# Fitting a minibinder to a Clostridioides DUF4116 protein

The target is a DUF4116 domain-containing protein from Clostridioides, and the sequence used here may cover just one domain. Its binding site combines a helical surface rich in aromatic side chains with loops carrying both charged and hydrophobic ones.

Target sequence: MKYIKDQTEEMCLESIKQNPFTIYYVNEQLDEICREALRQNKNTIEYIKDKEKYLEEFDIKYLKKQGKVREVIAIKENEEWLFTVGCQFKMTKEKFIYRIHTDNGGFNLSLGINVHRKVYLNFLEQFD

The starting design is a helical minibinder of 82 residues: SLKKELEDDVHQFVKLIMDVLDGDSDEEDYKMIVKLYKKLVKNKELKKVAEELYKRFKKGEVSKKEAILYKLRLFEIIKSMN

The two are predicted to dock like this:
């Protein structure tokens, strides 16, 4: 699919219905376009610019990248929160906590050990 | 389901490739790209497209926009499976 300068909402919605990850190419990510992509596949959140707008509606939580703290995306599947950080895909909360406390934690954070861990743990407090 | 697992594997594979292209990666990410590649090429319907993406990625010949095109092609193949 090529880049289209004069995209209409109807053209974008049709493209999204064929494949939701085409949202990557949408210039103006209008509200209904984002919602349609998320309804089809919540992983499209990674390509949505205004993520914060849709988080609660779609059972997604997000920790923004901050220096050496990597982005965390949490998606609720089958009543369970699953966490993705770099190559650590769909971890349970318990596994994420375990990884935060092990050497490097799979995040390759060679410095800032206590500060980075605290940021992740503070984020995790919302998932009781 | 098998399709959901393949879609997740494809998503993860391309996501890590894009992280590398953004300079936001470590050695564990590279190891996982290889692991996912080996898993994806076991599926004979996905093999050709996954190999093309991986080969071009290793040569430094793929952009993020191109990586997403490969993702779309892989998803269409999965969608057409019975």

All the structures here are computed rather than measured, as is every verdict on whether binding rises, falls or holds. Each mutant is made from the best design so far, called the template, and every mutation is in the binder.

## The target's Arg70 loop and aromatic surface

How do D29L and K65M together change affinity for the target? They lower predicted affinity sharply. In binder helix 2, Asp29 forms a salt bridge with target Arg70 and a hydrogen bond to the backbone of target Cys87, whereas leucine only rests against Cys87. In helix 4, Met65 keeps the lysine's contacts with target Tyr25 and adds Tyr24. Binder Asp24 also loses its links to target Lys65 and Arg70. The lost polar contacts are a plausible cause, though neither mutation is tested alone.

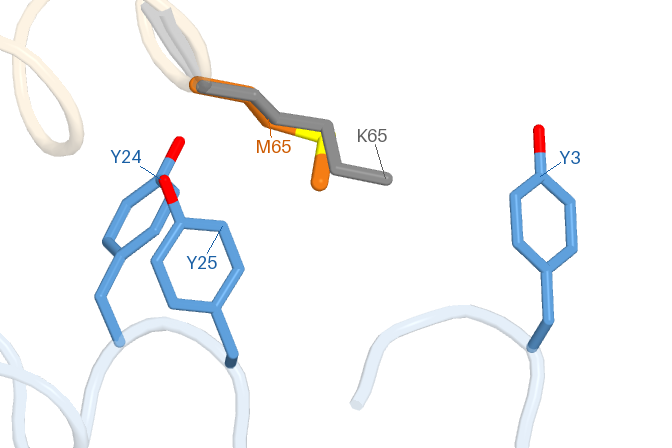
K65M beside target Tyr3, Tyr24 and Tyr25, with the old side chain in gray, the new one in orange and target residues in blue. In every panel, a dashed line is a polar contact in that particular model; the discussion ignores those that don't recur across predictions.

Does F75L cost us anything in binding? No, predicted binding improves. Phenylalanine and leucine both lie against target Phe21 from this helix 4 position, so the contacts do not explain the gain, although the smaller side chain may fit more easily. F75L joins the template.

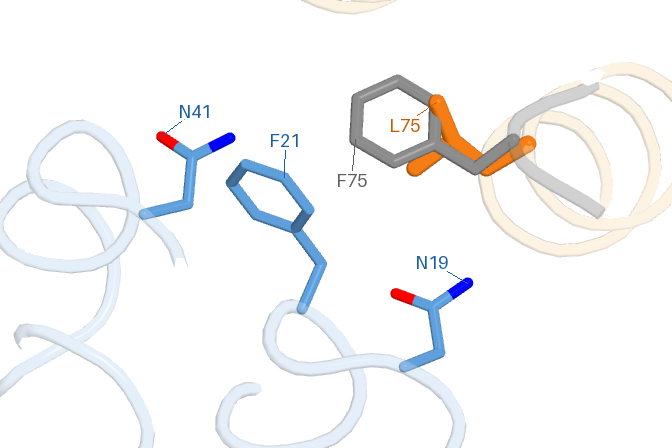
F75L with target Asn19, Phe21 and Asn41.

## Where helices 1 and 4 meet the target

Consider K15L: does it raise, lower or preserve binding? It is predicted to lower it greatly. Lys15 in binder helix 1 lies against target Glu46, and with leucine there the model finds no reliable placement for the binder. A positive charge beside that acidic residue probably matters.

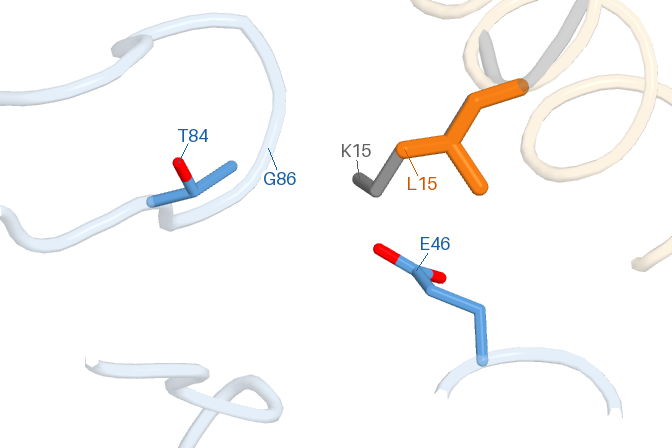
K15L overlaid on the template's pose, with target Glu46, Thr84 and Gly86.

Does K71M favor or disfavor binding? Neither, by the prediction. Lys71 in binder helix 4 leans on target Phe21 and hydrogen-bonds to target Tyr47. Methionine keeps the Phe21 contact and gives up the bond, while binder His11 and Met18 pick up contacts with Tyr47 that may compensate. The template keeps its lysine.

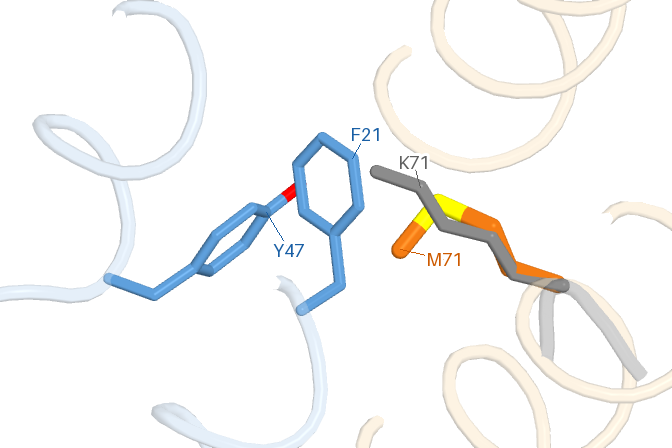
K71M with target Phe21 and Tyr47.

Is the K71A mutant an upgrade or a downgrade? A large downgrade in modelled binding. Alanine makes no lasting contact with target Phe21, Tyr47 or any other target residue. Since methionine is tolerated in this same template, the position seems to need a side chain long enough to reach the aromatic surface.

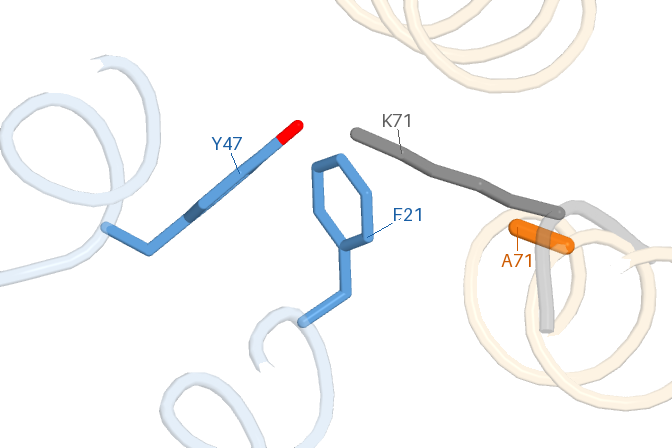
K71A with target Phe21 and Tyr47.

What does L16F do to affinity? Computed affinity drops steeply. Leu16 in binder helix 1 nestles against target Cys87 and Phe89, but the phenylalanine mutant has no dependable docking arrangement. Both side chains are hydrophobic, so the ring's size or shape is the likely problem.

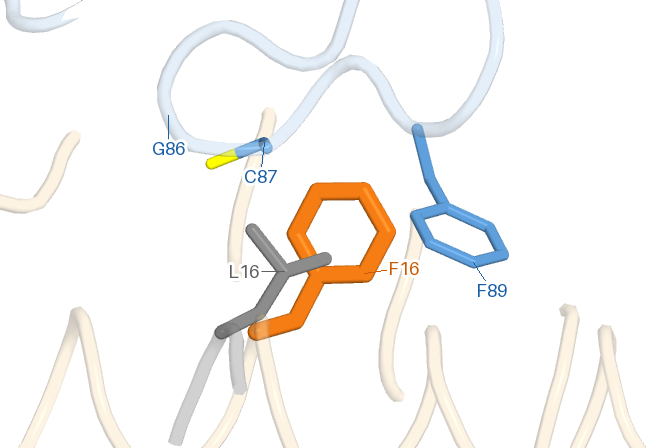
L16F with target Gly86, Cys87 and Phe89.

Is there a binding cost to L72A? Yes, a heavy one is predicted. From helix 4, binder Leu72 touches target Asn19, Phe21, Thr22 and Tyr25. With alanine, the binder's position becomes uncertain, presumably because a methyl group cannot fill the space among those residues.

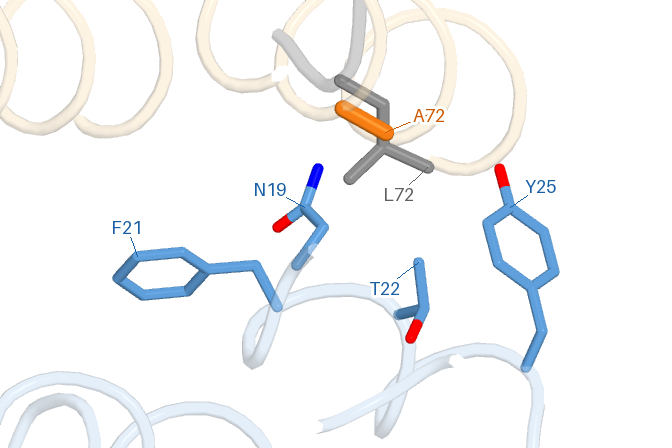
L72A with target Asn19, Phe21, Thr22 and Tyr25.

Take L16K: does binding rise, fall or hold? Predicted binding falls a long way. Leucine's fit against target Cys87 and Phe89 gives way to a poorly defined complex. Burying a charge against this nonpolar patch is probably costly.

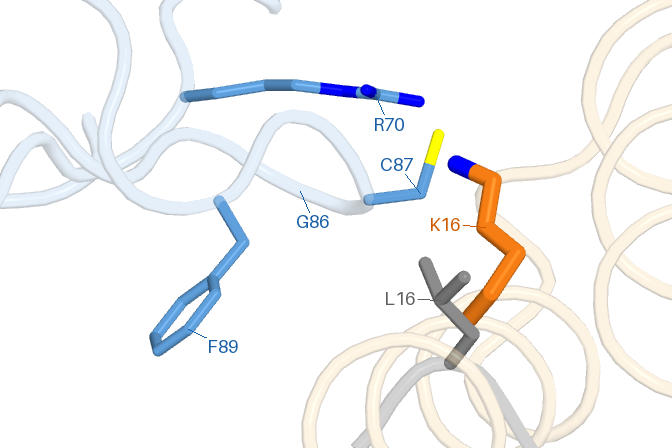
L16K with target Arg70, Gly86, Cys87 and Phe89.

Does L16W help or hinder binding? It hinders it badly in the model. With tryptophan in place of the leucine that meets target Cys87 and Phe89, no convincing complex emerges. Taken with phenylalanine and lysine, this suggests that binder position 16 needs both nonpolar character and moderate size.

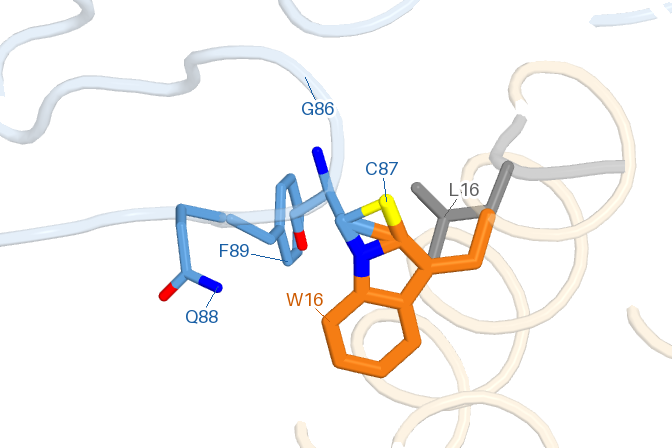
L16W with target Gly86, Cys87, Gln88 and Phe89.

Is K15R a step up or a step down? A step up in expected binding. Arginine keeps the lysine's contact with target Glu46 and adds a hydrogen bond to the backbone of target Gly86. Binder Asp19 also gains a salt bridge to target Arg70. Arginine's broad, charged tip appears well suited to spanning an acidic side chain and a nearby backbone. The template now carries F75L and K15R.

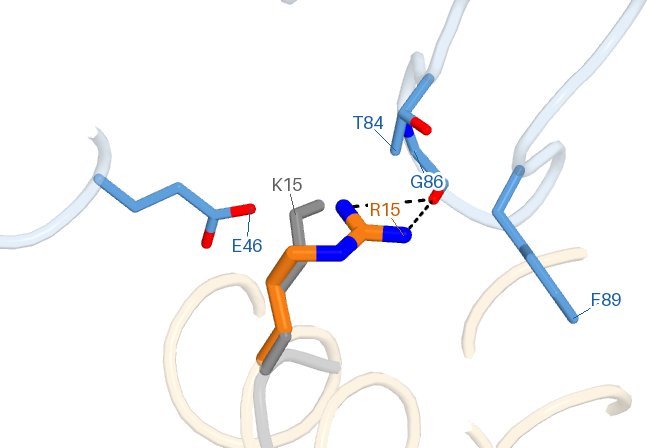
K15R with target Glu46, Thr84, Gly86 and Phe89.

How does K71M change affinity in this new template? It lowers predicted affinity. As before, methionine keeps target Phe21 and loses the bond to target Tyr47, which binder His11 and Met18 then contact. This time, however, His11 also gives up a hydrogen bond to target Glu46. That extra loss may be why a previously neutral mutation now has a price.

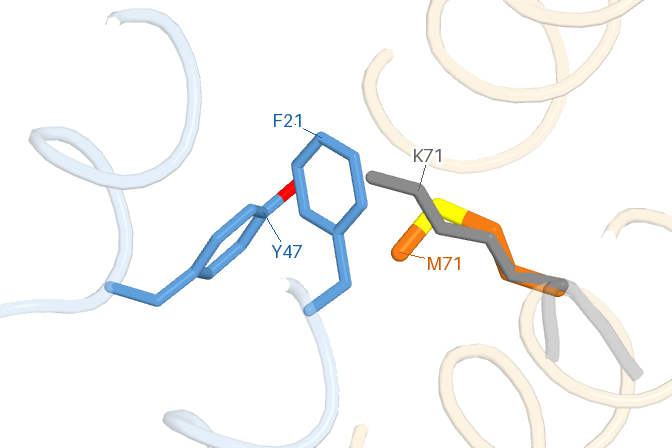
K71M in the Arg15 template, with target Phe21 and Tyr47.

## Polar positions around the site

Do we give up any binding with D8E? No, computed binding stays about level. In binder helix 1, glutamate makes the same salt bridge to target Lys90 as the shorter aspartate. Binder Leu16, Met32 and Leu36 gain contacts with target Phe89 that the current template lacks, but these bring no clear benefit, and Asp8 stays.

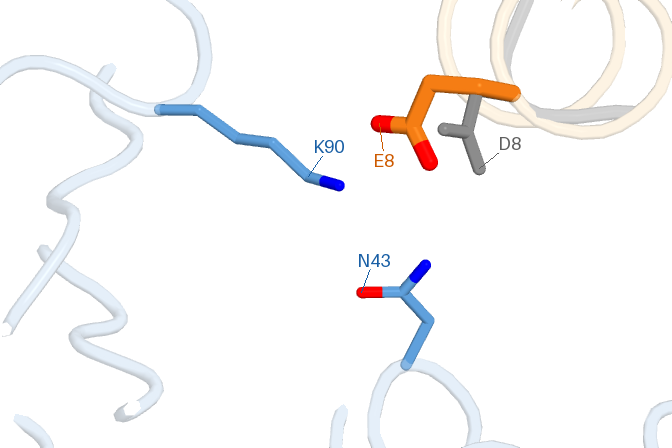
D8E with target Asn43 and Lys90.

Consider K79W: does it strengthen, weaken or preserve binding? It is expected to weaken it severely. Lys79 in binder helix 4 donates a hydrogen bond to the backbone of target Gln18, while the tryptophan mutant cannot be placed with any certainty. A bulky, rigid ring is probably a poor substitute for a flexible chain ending in an amine.

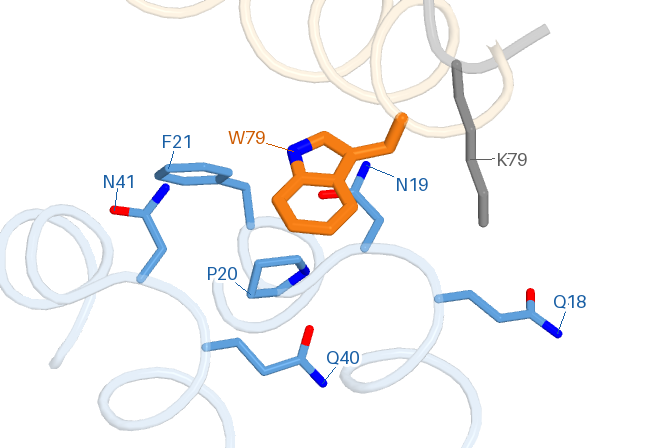
K79W with target Gln18, Asn19, Pro20, Phe21, Gln40 and Asn41.

Does S25A work for or against binding? Neither, as modelled. Serine and alanine alike only graze target Arg70 from this binder loop. Binder Arg15, Leu16 and Met32 gain contact with target Phe89, while binder Asp24 loses a salt bridge to Arg70. These shifts may offset each other, and the template is unchanged.

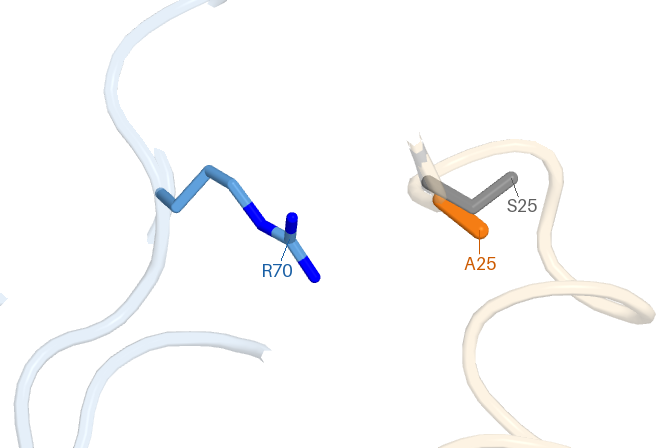
S25A with target Arg70.

Is the mutant combining D8E and D19F an upgrade or a downgrade? A predicted upgrade. In binder helix 1, position 8 trades its salt bridge with target Lys90 for a hydrogen bond to target Asn43. Position 19 trades its salt bridge with target Arg70 for packing against target Glu71, perhaps along that side chain's carbon stem.

Nearby, binder Arg15 now forms a salt bridge with target Glu46, which loses its bond to binder His11. Binder Leu16 leaves target Gly86 and, along with Met32, meets target Phe89. D8E alone changes little, which points to Phe19 or to the combination as the source of the gain. Both mutations enter the template.

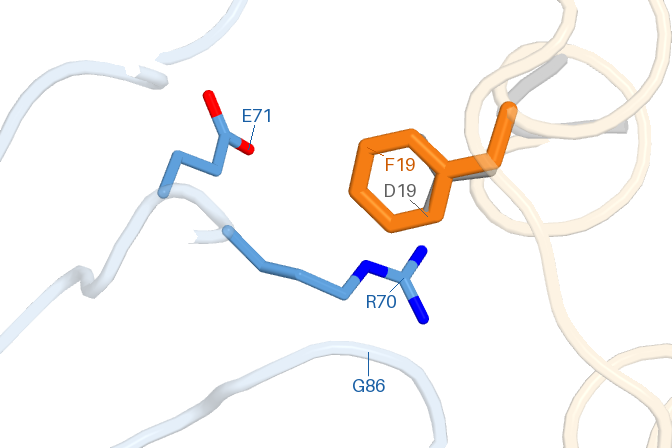
D19F with target Arg70, Glu71 and Gly86.

## The target's Cys87 loop and Tyr25

How do D29Q and L36Y together affect affinity? Modelled affinity falls sharply. In binder helix 2, Gln29 touches target Cys87 but lacks aspartate's backbone hydrogen bond there and its salt bridge to target Arg70. Tyr36 loses leucine's contact with target Phe89 and finds no stable replacement. Binder Glu8 also switches from target Asn43 back to Lys90, coming near the like charge of target Glu77. The blame cannot be assigned to either mutation alone.

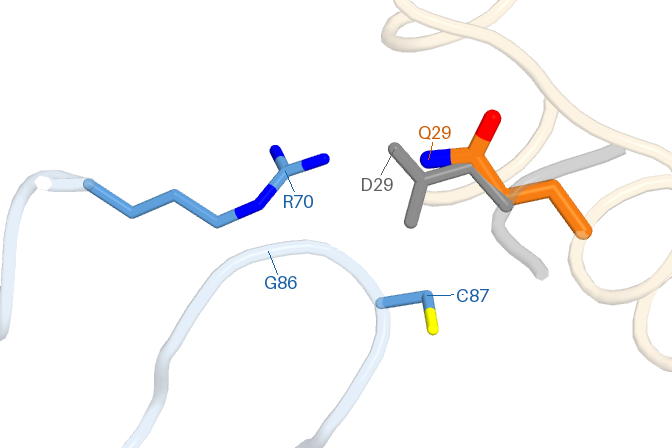
D29Q with target Arg70, Gly86 and Cys87.

Does R15M cost us binding? Yes, the predicted loss is large. Methionine can reproduce neither arginine's salt bridge with target Glu46 nor its hydrogen bond to target Gly86, and no trustworthy binding mode emerges. Together with K15L, this suggests that a nonpolar chain, even a long one, cannot replace the charge.

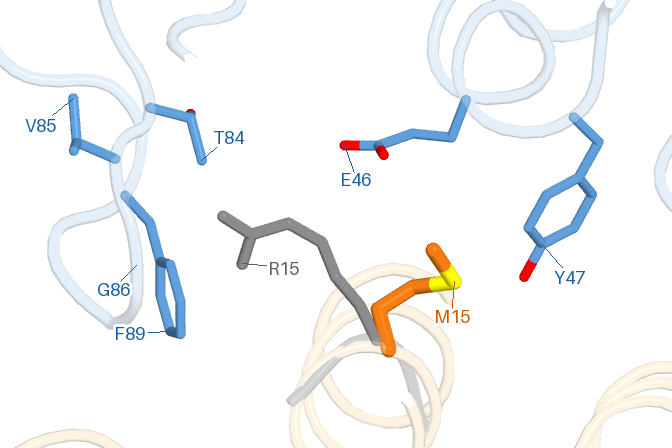
R15M overlaid on the template's pose, with target Glu46, Tyr47, Thr84, Val85, Gly86 and Phe89.

Does L69F raise, lower or preserve binding? It roughly preserves computed binding. In binder helix 4, phenylalanine keeps the backbone hydrogen bond to target Tyr25 but loses leucine's packing against it, while binder Glu8 regains its salt bridge to target Lys90. A bond made through the backbone may explain the tolerance. The template keeps Leu69.

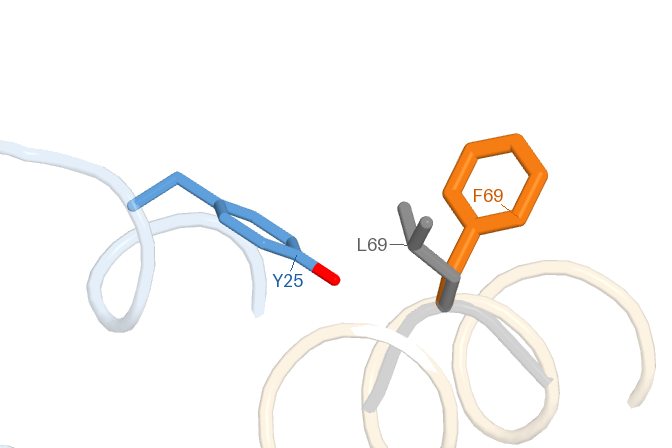
L69F with target Tyr25.

## What the target wants across the interface

The best design carries D8E, K15R, D19F and F75L, and is predicted to bind far better than the starting one.

Its sequence is: SLKKELEEDVHQFVRLIMFVLDGDSDEEDYKMIVKLYKKLVKNKELKKVAEELYKRFKKGEVSKKEAILYKLRLLEIIKSMN

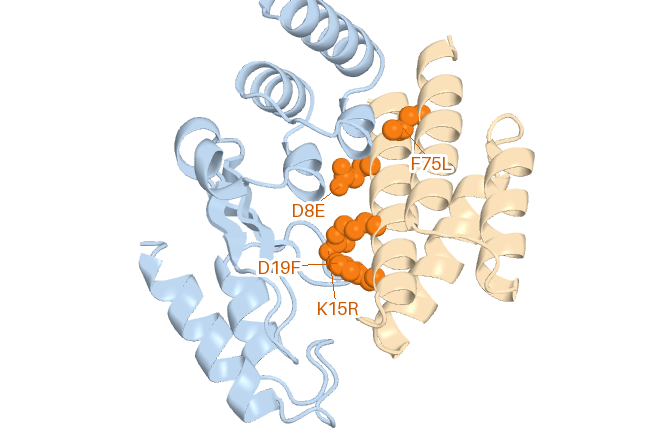
The whole final complex, with the target in pale blue, the binder in pale orange and the side chains changed by D8E, K15R, D19F and F75L as orange spheres.

On binder helix 1, the predictions favor a positive charge at position 15, preferably arginine, to reach target Glu46 and the Gly86 backbone. They favor leucine at 16 against target Cys87 and Phe89, and phenylalanine at 19 in combination with glutamate at 8. On helix 2, Asp29 looks worth keeping for its bonds to target Arg70 and Cys87, although that evidence comes only from double mutants.

On helix 4, the predictions favor leucines at 72 and 75 against the surface around target Phe21, lysine at 71 to reach target Phe21 and Tyr47, and lysine at 79 to bond with target Gln18. Binder positions 25 and 69 allow some latitude, accepting alanine and phenylalanine respectively.

The changes to avoid in the binder, by these predictions, are nonpolar residues at 15, aromatic rings or lysine at 16, trimming 71 or 72 to alanine, and tryptophan at 79. Methionine at 71 is neutral at best, and it costs predicted binding once Arg15 is in place.